# Side-chain swaps in a minibinder for a MEKHLA domain

The target was a MEKHLA domain-containing protein from Pseudomonadota.

Target sequence: MADPVPAQYFEEETAARIALIADSFERLLRRPLVPHGEDMVTALWEAPCAIVAHGIEADPVFFFGNRVALAAFECDAAGFTTMPSRLSAEEMLRDERQSLLDRVTRDDFINDYGGMRVSATGRRFRIDDAVVWNLIDAQGARHGQAATFTV

Starting minibinder: MSEEEIDRRIERAMEKLAEELGVDEEILEELEEDPEFVDLFRSFARKARELLKLGVSEEELSKGFRWLFRGSVRLLRYRRGGEEYEYPPI

Computed backbone of the complex, before any changes:
Amino acid sequence: MADPVPAQYFEEETAARIALIADSFERLLRRPLVPHGEDMVTALWEAPCAIVAHGIEADPVFFFGNRVALAAFECDAAGFTTMPSRLSAEEMLRDERQSLLDRVTRDDFINDYGGMRVSATGRRFRIDDAVVWNLIDAQGARHGQAATFTV
Amino acid sequence: MSEEEIDRRIERAMEKLAEELGVDEEILEELEEDPEFVDLFRSFARKARELLKLGVSEEELSKGFRWLFRGSVRLLRYRRGGEEYEYPPI
Repeated sequence: MADPVPAQYFEEETAARIALIADSFERLLRRPLVPHGEDMVTALWEAPCAIVAHGIEADPVFFFGNRVALAAFECDAAGFTTMPSRLSAEEMLRDERQSLLDRVTRDDFINDYGGMRVSATGRRFRIDDAVVWNLIDAQGARHGQAATFTV
Repeated sequence: MSEEEIDRRIERAMEKLAEELGVDEEILEELEEDPEFVDLFRSFARKARELLKLGVSEEELSKGFRWLFRGSVRLLRYRRGGEEYEYPPI
């Protein structure tokens, strides 16, 4: 592969968080995000769709962006994982944002999400029909939020 | 490294980028004084130190800093337009 998995994604704690991306998707949406295999980090990295995720801190920072996502945002994993997720997108009307939050809180996922994103070079691009889901472990604890979309 | 020393390094980097990108002095001053942005850039500095230990280059981190700076300028400009807009959840 021309673009190997960034070494930072194989750190034990990070790899566990990344695996939860796929596990939560499958539980919530009742279909696999990526084919089952030996190495979930590699499978998510190589997926043909963009996949991103952030944590639960007050101003969430991305902890994962796969190869497709990094190309769309025109950045590398190091830069992407220093970025608060809110700064990768354009603002939206307050009422529209609250409606989305209500739906995600109620259902733990939405599948018609979209909007304008801003890359590391300032380039604007649109995502449509994105799926957003909460990262929920087997004990019901929340660990963040993820999204997948085509670019 | 003390928080004061970190703040000074951040301020110098922002000043350089402001000149390069043509960002007004008024905007730059607000970024340097607003606690939200001060905390944002300090958080970047802490994460950057972790990534350096993992072998990430200073050049790569400099690109991340540039992105953070541009995003912060954009956010500040939107705030001047009122409270009717907010960032999306992801």

Every structure and binding effect described here was predicted by computation, not measured.

## R74F

Against the starting design, R74F was predicted to make a poorer binder. R74, in the binder's fourth helix, had donated hydrogen bonds to the backbone of target L87 and A89 and rested against target V118. The mutant could not be placed reliably on the target. Phenylalanine has no side-chain donor, so it probably left those backbone groups without a partner.

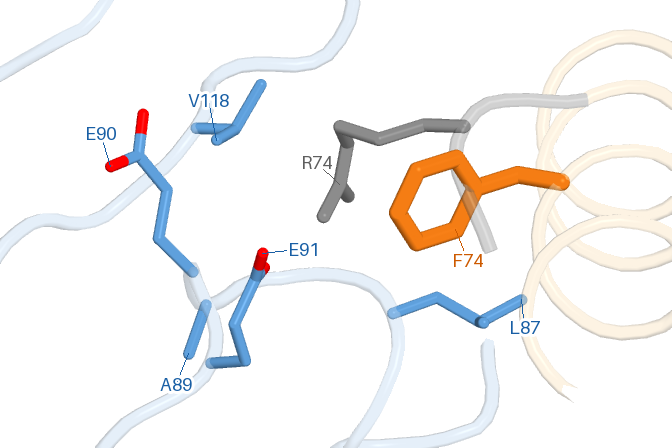
R74F near target L87, A89, E90, E91 and V118, with the old side chain in gray, the new one in orange and target residues in blue. Here and below, any dashes link polar atoms that lie close in one sampled model; the discussion ignores those that don't recur across predictions.

## L68E

L68E appeared to lower predicted affinity. L68, also in the fourth helix, had lain against target M83 and P84, and with glutamate there the binding mode became uncertain. A carboxylate must shed water to enter such a nonpolar patch, a likely reason for the loss.

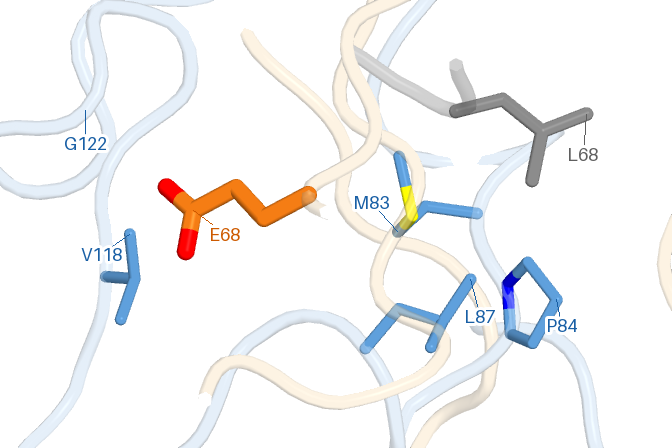
L68E, laid onto the earlier design's pose, with target M83, P84, L87, V118 and G122.

## Y78W

The Y78W mutant came out level in predicted affinity. Tryptophan kept the tyrosine's contact between the fourth helix and target E91 and added a hydrogen bond to that residue, while binder L54 lost touch with target Q8. The site accepted either ring, and the starting design was retained.

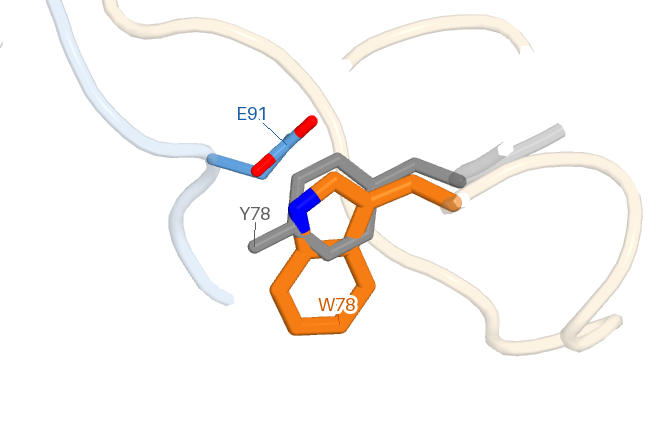
Y78W beside target E91.

## E83A

E83A was predicted to leave binding about unchanged. E83, in the binder's C-terminal loop, had hydrogen-bonded to target R94 through its backbone, and alanine did the same. A main-chain bond can survive the trimming of a side chain. Binder L54 drew away from target Q8 and E11 without evident cost.

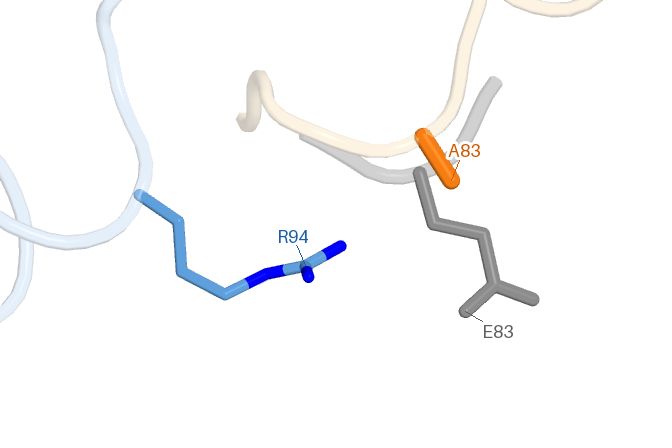
E83A beside target R94.

## E86D

It seemed that E86D left predicted affinity where it was. In the same loop, E86 had paired its backbone with that of target M92 and formed salt bridges with target R94 and R97. The shorter aspartate kept the pairing and a contact with R97 but lost the bridges. Elsewhere, the backbone of binder Y85 gained a hydrogen bond to target R94, and binder L54 left target E11. The bridges looked dispensable, at least while a small acidic residue remained.

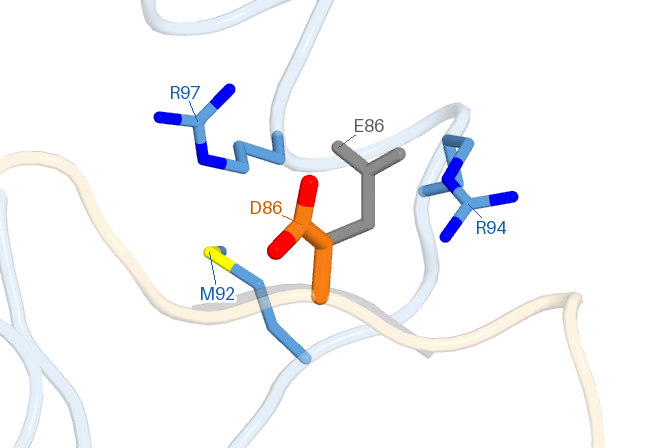
E86D with target M92, R94 and R97.

## R74K/Y85E/E86K/P89F

The mutant R74K/Y85E/E86K/P89F showed a predicted loss of affinity, and no dependable complex emerged. Besides altering the arginine that bonded to the target backbone, it changed much of the binder's terminal loop. Y85 had covered target E91, M92 and L93, and E86 had faced target R94 and R97. P89 had touched target L100, L101 and Y113, with a backbone hydrogen bond to target H54.

An acid near target E91 and a lysine near the target's arginines could both have been repelled, but no single swap could be blamed.

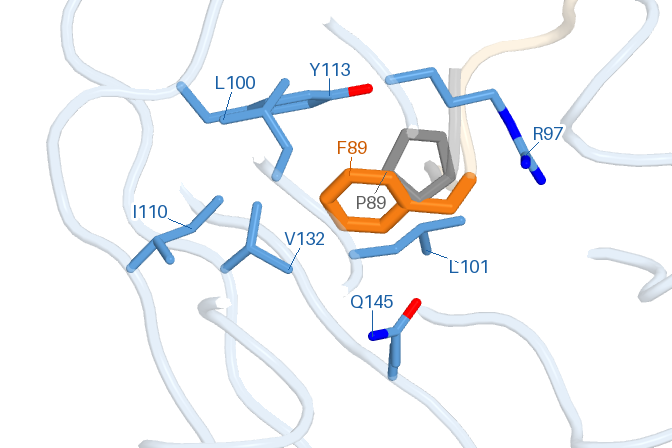
P89F, one of this mutant's swaps, with target R97, L100, L101, I110, Y113, V132 and Q145.

## L54M

Against the best design so far, still the starting one, L54M was predicted to bind about equally well. L54, in the third helix, had touched target Q8 and E11, whereas methionine reached only Q8. Binder E84 gained a salt bridge to target R94 as binder E83 lost its backbone bond there. Since the contacts of position 54 had come and gone in other mutants, they probably contributed little.

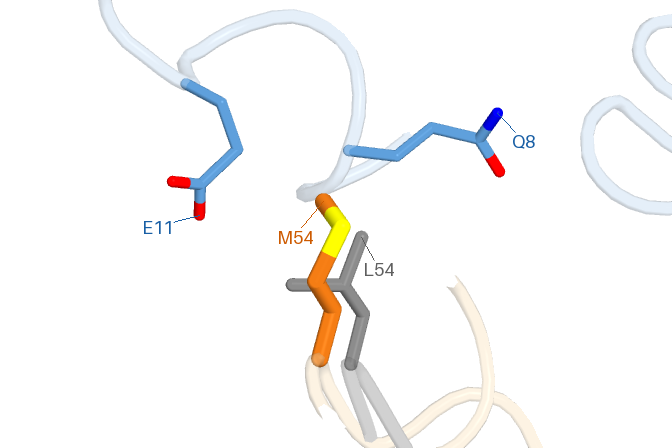
L54M with target Q8 and E11.

## K47M

K47M appeared to leave predicted affinity lower. K47, in the third helix, had leaned on target T82, and the mutant had no well-defined position on the target. Methionine resembles lysine's hydrocarbon stem but lacks its charged tip. The charge may therefore have mattered, although the original contact did not reveal how.

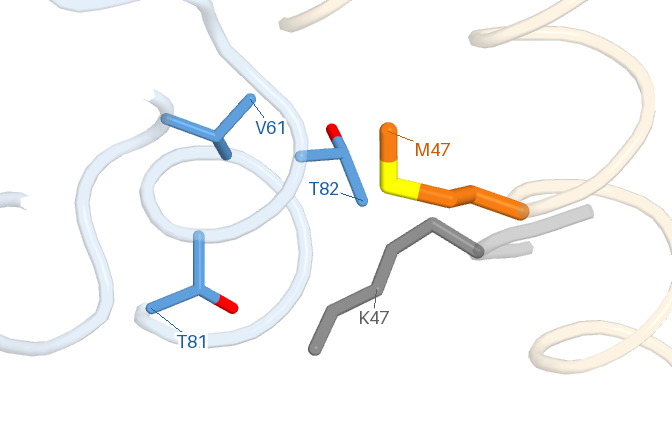
K47M with target V61, T81 and T82.

## R70Q

For R70Q, predicted affinity stayed roughly level. R70, in the fourth helix, had hydrogen-bonded to the backbone of target T121, while glutamine only grazed target A120. Binder R74 also lost its bond to target A89. Neither hydrogen bond seemed essential, and the starting design remained the reference.

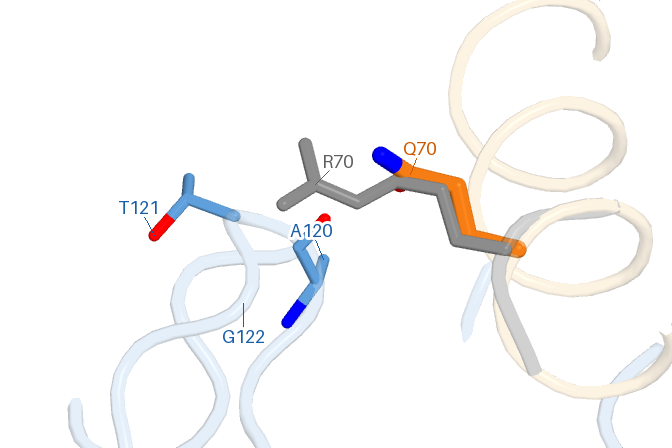
R70Q with target A120, T121 and G122.

## E83Y

E83Y was predicted to make neither a better nor a poorer binder. The backbone bond from this loop position to target R94 disappeared, and tyrosine found no lasting partner. Binder E84 exchanged its own backbone bond to R94 for a salt bridge, and binder P88 shifted from target M92 to target Y113. Like the alanine swap, this suggested that the side chain at position 83 mattered little.

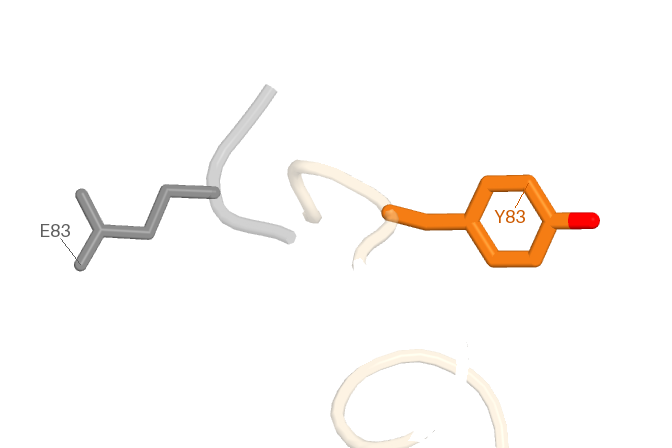
E83Y, with the old binder laid onto the new pose and no target residue near enough to draw.

## L75F

L75F seemed to leave modelled affinity much as before. Leucine and phenylalanine both reached target L87 from the fourth helix. Binder L68 lost contact with target M83, while binder R79 moved away from the like charge of target R86. The larger hydrophobic side chain fitted but offered no net advantage, and it was not kept.

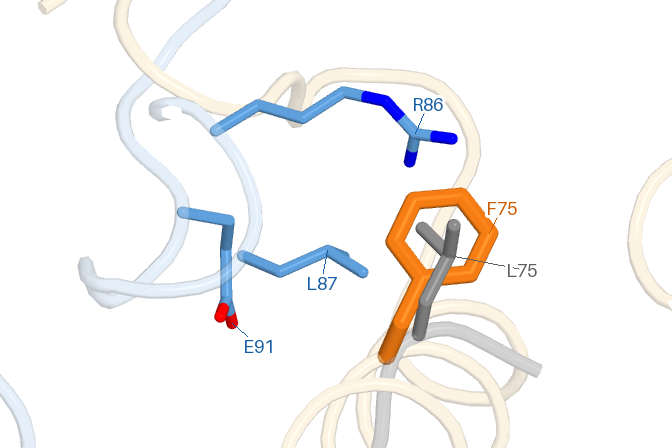
L75F with target R86, L87 and E91.

## G71A

G71A brought a large predicted gain in affinity and became the best design so far. Glycine, midway along the fourth helix, had scarcely reached target L87, whereas alanine's methyl group sat against it. Binder W67 gained a contact with target G79, and binder R74 gave up its bond to target A89.

The methyl probably filled a small gap in the nonpolar interface. Alanine also favors a helix far more than glycine does, so it may have steadied the segment carrying binder W67, L68 and R74.

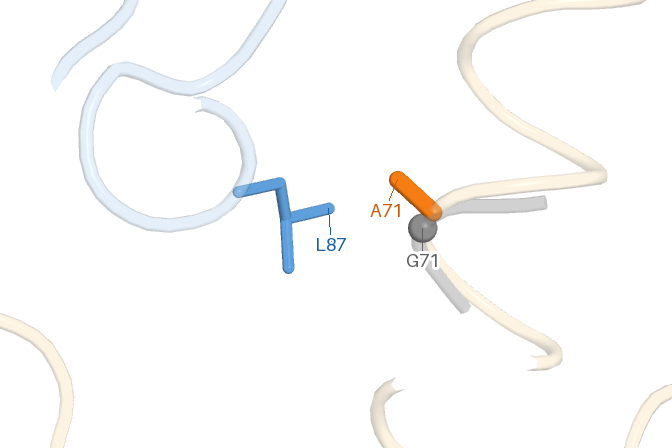
G71A beside target L87.

## R70I

Against the G71A design, R70I was predicted to give a poorer binder and was dropped. In this background R70 only brushed target A120 and T121. Isoleucine brushed A120 alone, and binder W67 lost its contact with target G79. Because glutamine had been tolerated earlier, loss of charge was an unlikely explanation. A nonpolar, β-branched residue may have suited this helical position at the rim less well than a flexible polar one.

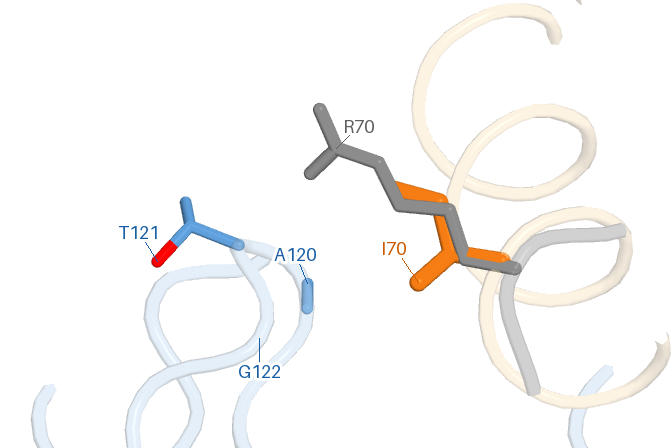
R70I with target A120, T121 and G122.

## E32R

E32R appeared to raise predicted affinity and was carried forward with G71A. Neither side chain at this position in the second helix made a persistent contact with the target. Elsewhere, binder Y78 left target E91, and binder R79 moved away from target R86. Relief of that repulsion might have helped, but it had also occurred with L75F to no benefit, so the contacts did not explain the gain.

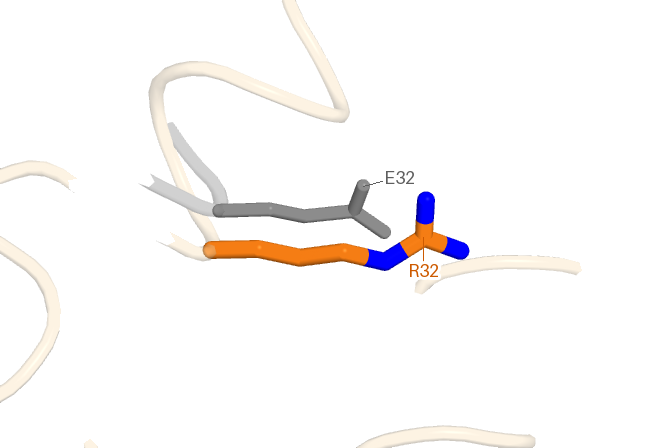
E32R, with no target residue near enough to draw.

## R12E/D39S/Y87L/P89F

The mutant R12E/D39S/Y87L/P89F gave a predicted gain in affinity and became the best design so far. Binder positions 12 and 39, in the first and third helices, stayed clear of the target before and after. In the terminal loop, leucine at 87 kept the tyrosine's contacts with target R86 and E91 and its backbone bond to target R97, but no longer touched target E90.

Phenylalanine at binder position 89 lost proline's backbone bond to target H54. It still met target L100 and L101 and extended to target R97, V104 and Q145. Fuller occupation of this largely nonpolar site was a plausible source of the gain, though no swap was tested alone. P89F had also appeared in the earlier, weaker combination, a reminder that a group's result says little about each member.

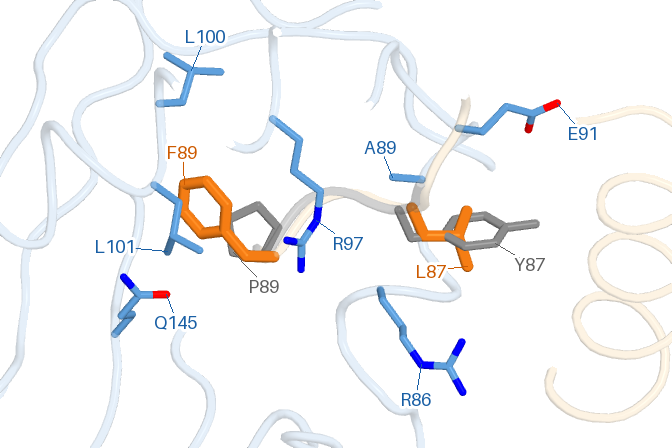
P89F and Y87L with target R86, A89, E91, R97, L100, L101 and Q145.

## E86Y

Against the best design so far, E86Y was predicted to make a far poorer binder and was discarded. Tyrosine preserved the backbone pairing with target M92 and both touched and hydrogen-bonded to target R94, but the salt bridges to target R94 and R97 were gone. Binder E84 lost its backbone bond to R94, and binder F89 shifted from target R97 to target Y113.

Aspartate had lost the same bridges without penalty, albeit in the starting background. The likelier causes were therefore the removal of negative charge beside the arginines, a bulky ring disturbing the loop, or both.

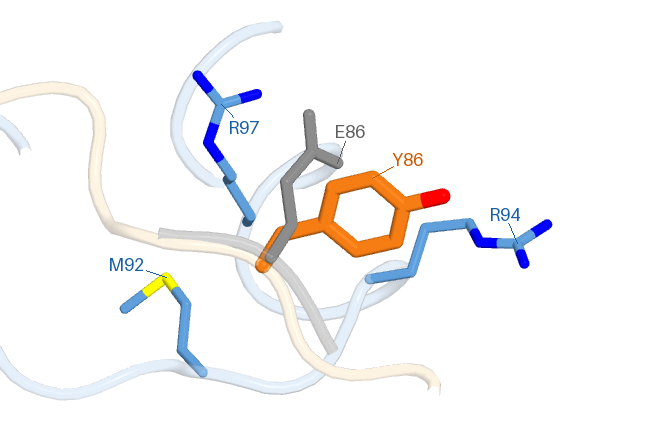
E86Y with target M92, R94 and R97.

## L61M

It seemed that L61M left predicted affinity about the same, and it was not adopted. Leucine, early in the fourth helix, had only skimmed target T82, and methionine skimmed target A78 as well. Such glancing contacts probably buried too little surface to matter.

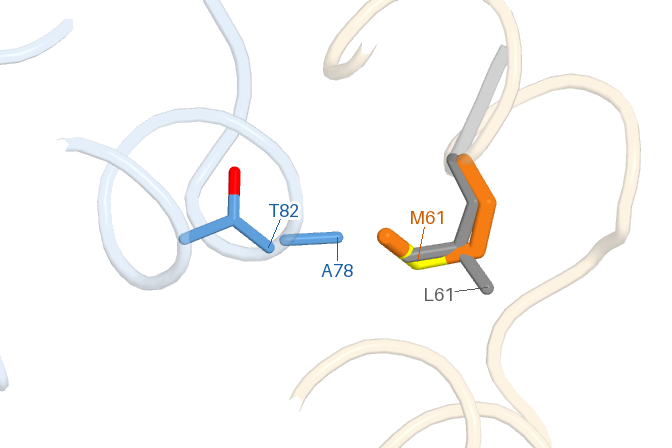
L61M with target A78 and T82.

## The resulting design

The best design overall carried R12E/E32R/D39S/G71A/Y87L/P89F. It was predicted to bind far better than the starting design, and its interface was modelled with confidence.

Final sequence: MSEEEIDRRIEEAMEKLAEELGVDEEILEELREDPEFVSLFRSFARKARELLKLGVSEEELSKGFRWLFRASVRLLRYRRGGEEYELPFI

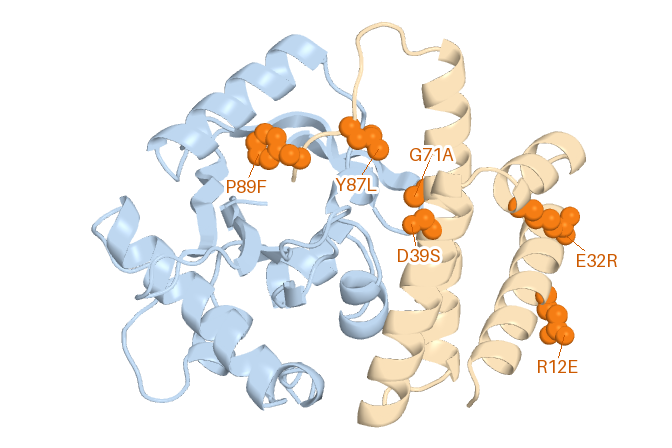
The whole final complex, with the target in pale blue, the binder in pale orange and the side chains that differ from the start as orange spheres.

## What the target wanted from a binder

The predictions favored a closely fitted nonpolar face over target M83, P84 and L87. Binder L40, L68, A71 and L75 supplied it, with alanine much preferred to glycine at 71 and either leucine or phenylalanine acceptable at 75. Alongside them, binder W67, never varied, lay among target F73, C75, F80 and M83. Around this core, the models favored arginine at binder position 74 to bond with the target backbone, lysine at 47 beside target T82, and a flexible polar residue at 70.

The binder's terminal loop formed the other main contact, pairing its backbone with target M92 and R94. There the predictions favored an acidic residue at 86, near target R94 and R97. The best design ended with F89 against target L100, L101 and V104 and the untested I90 against target Y113 and V132. Its L87, F89, E12 and S39 were supported only as a set, and its R32 helped for no evident reason.

The predictions argued against an acid at binder position 68, phenylalanine at 74, methionine at 47, isoleucine at 70 and, most strongly, tyrosine at 86. The swaps tried at 54, 61, 78 and 83 made little difference.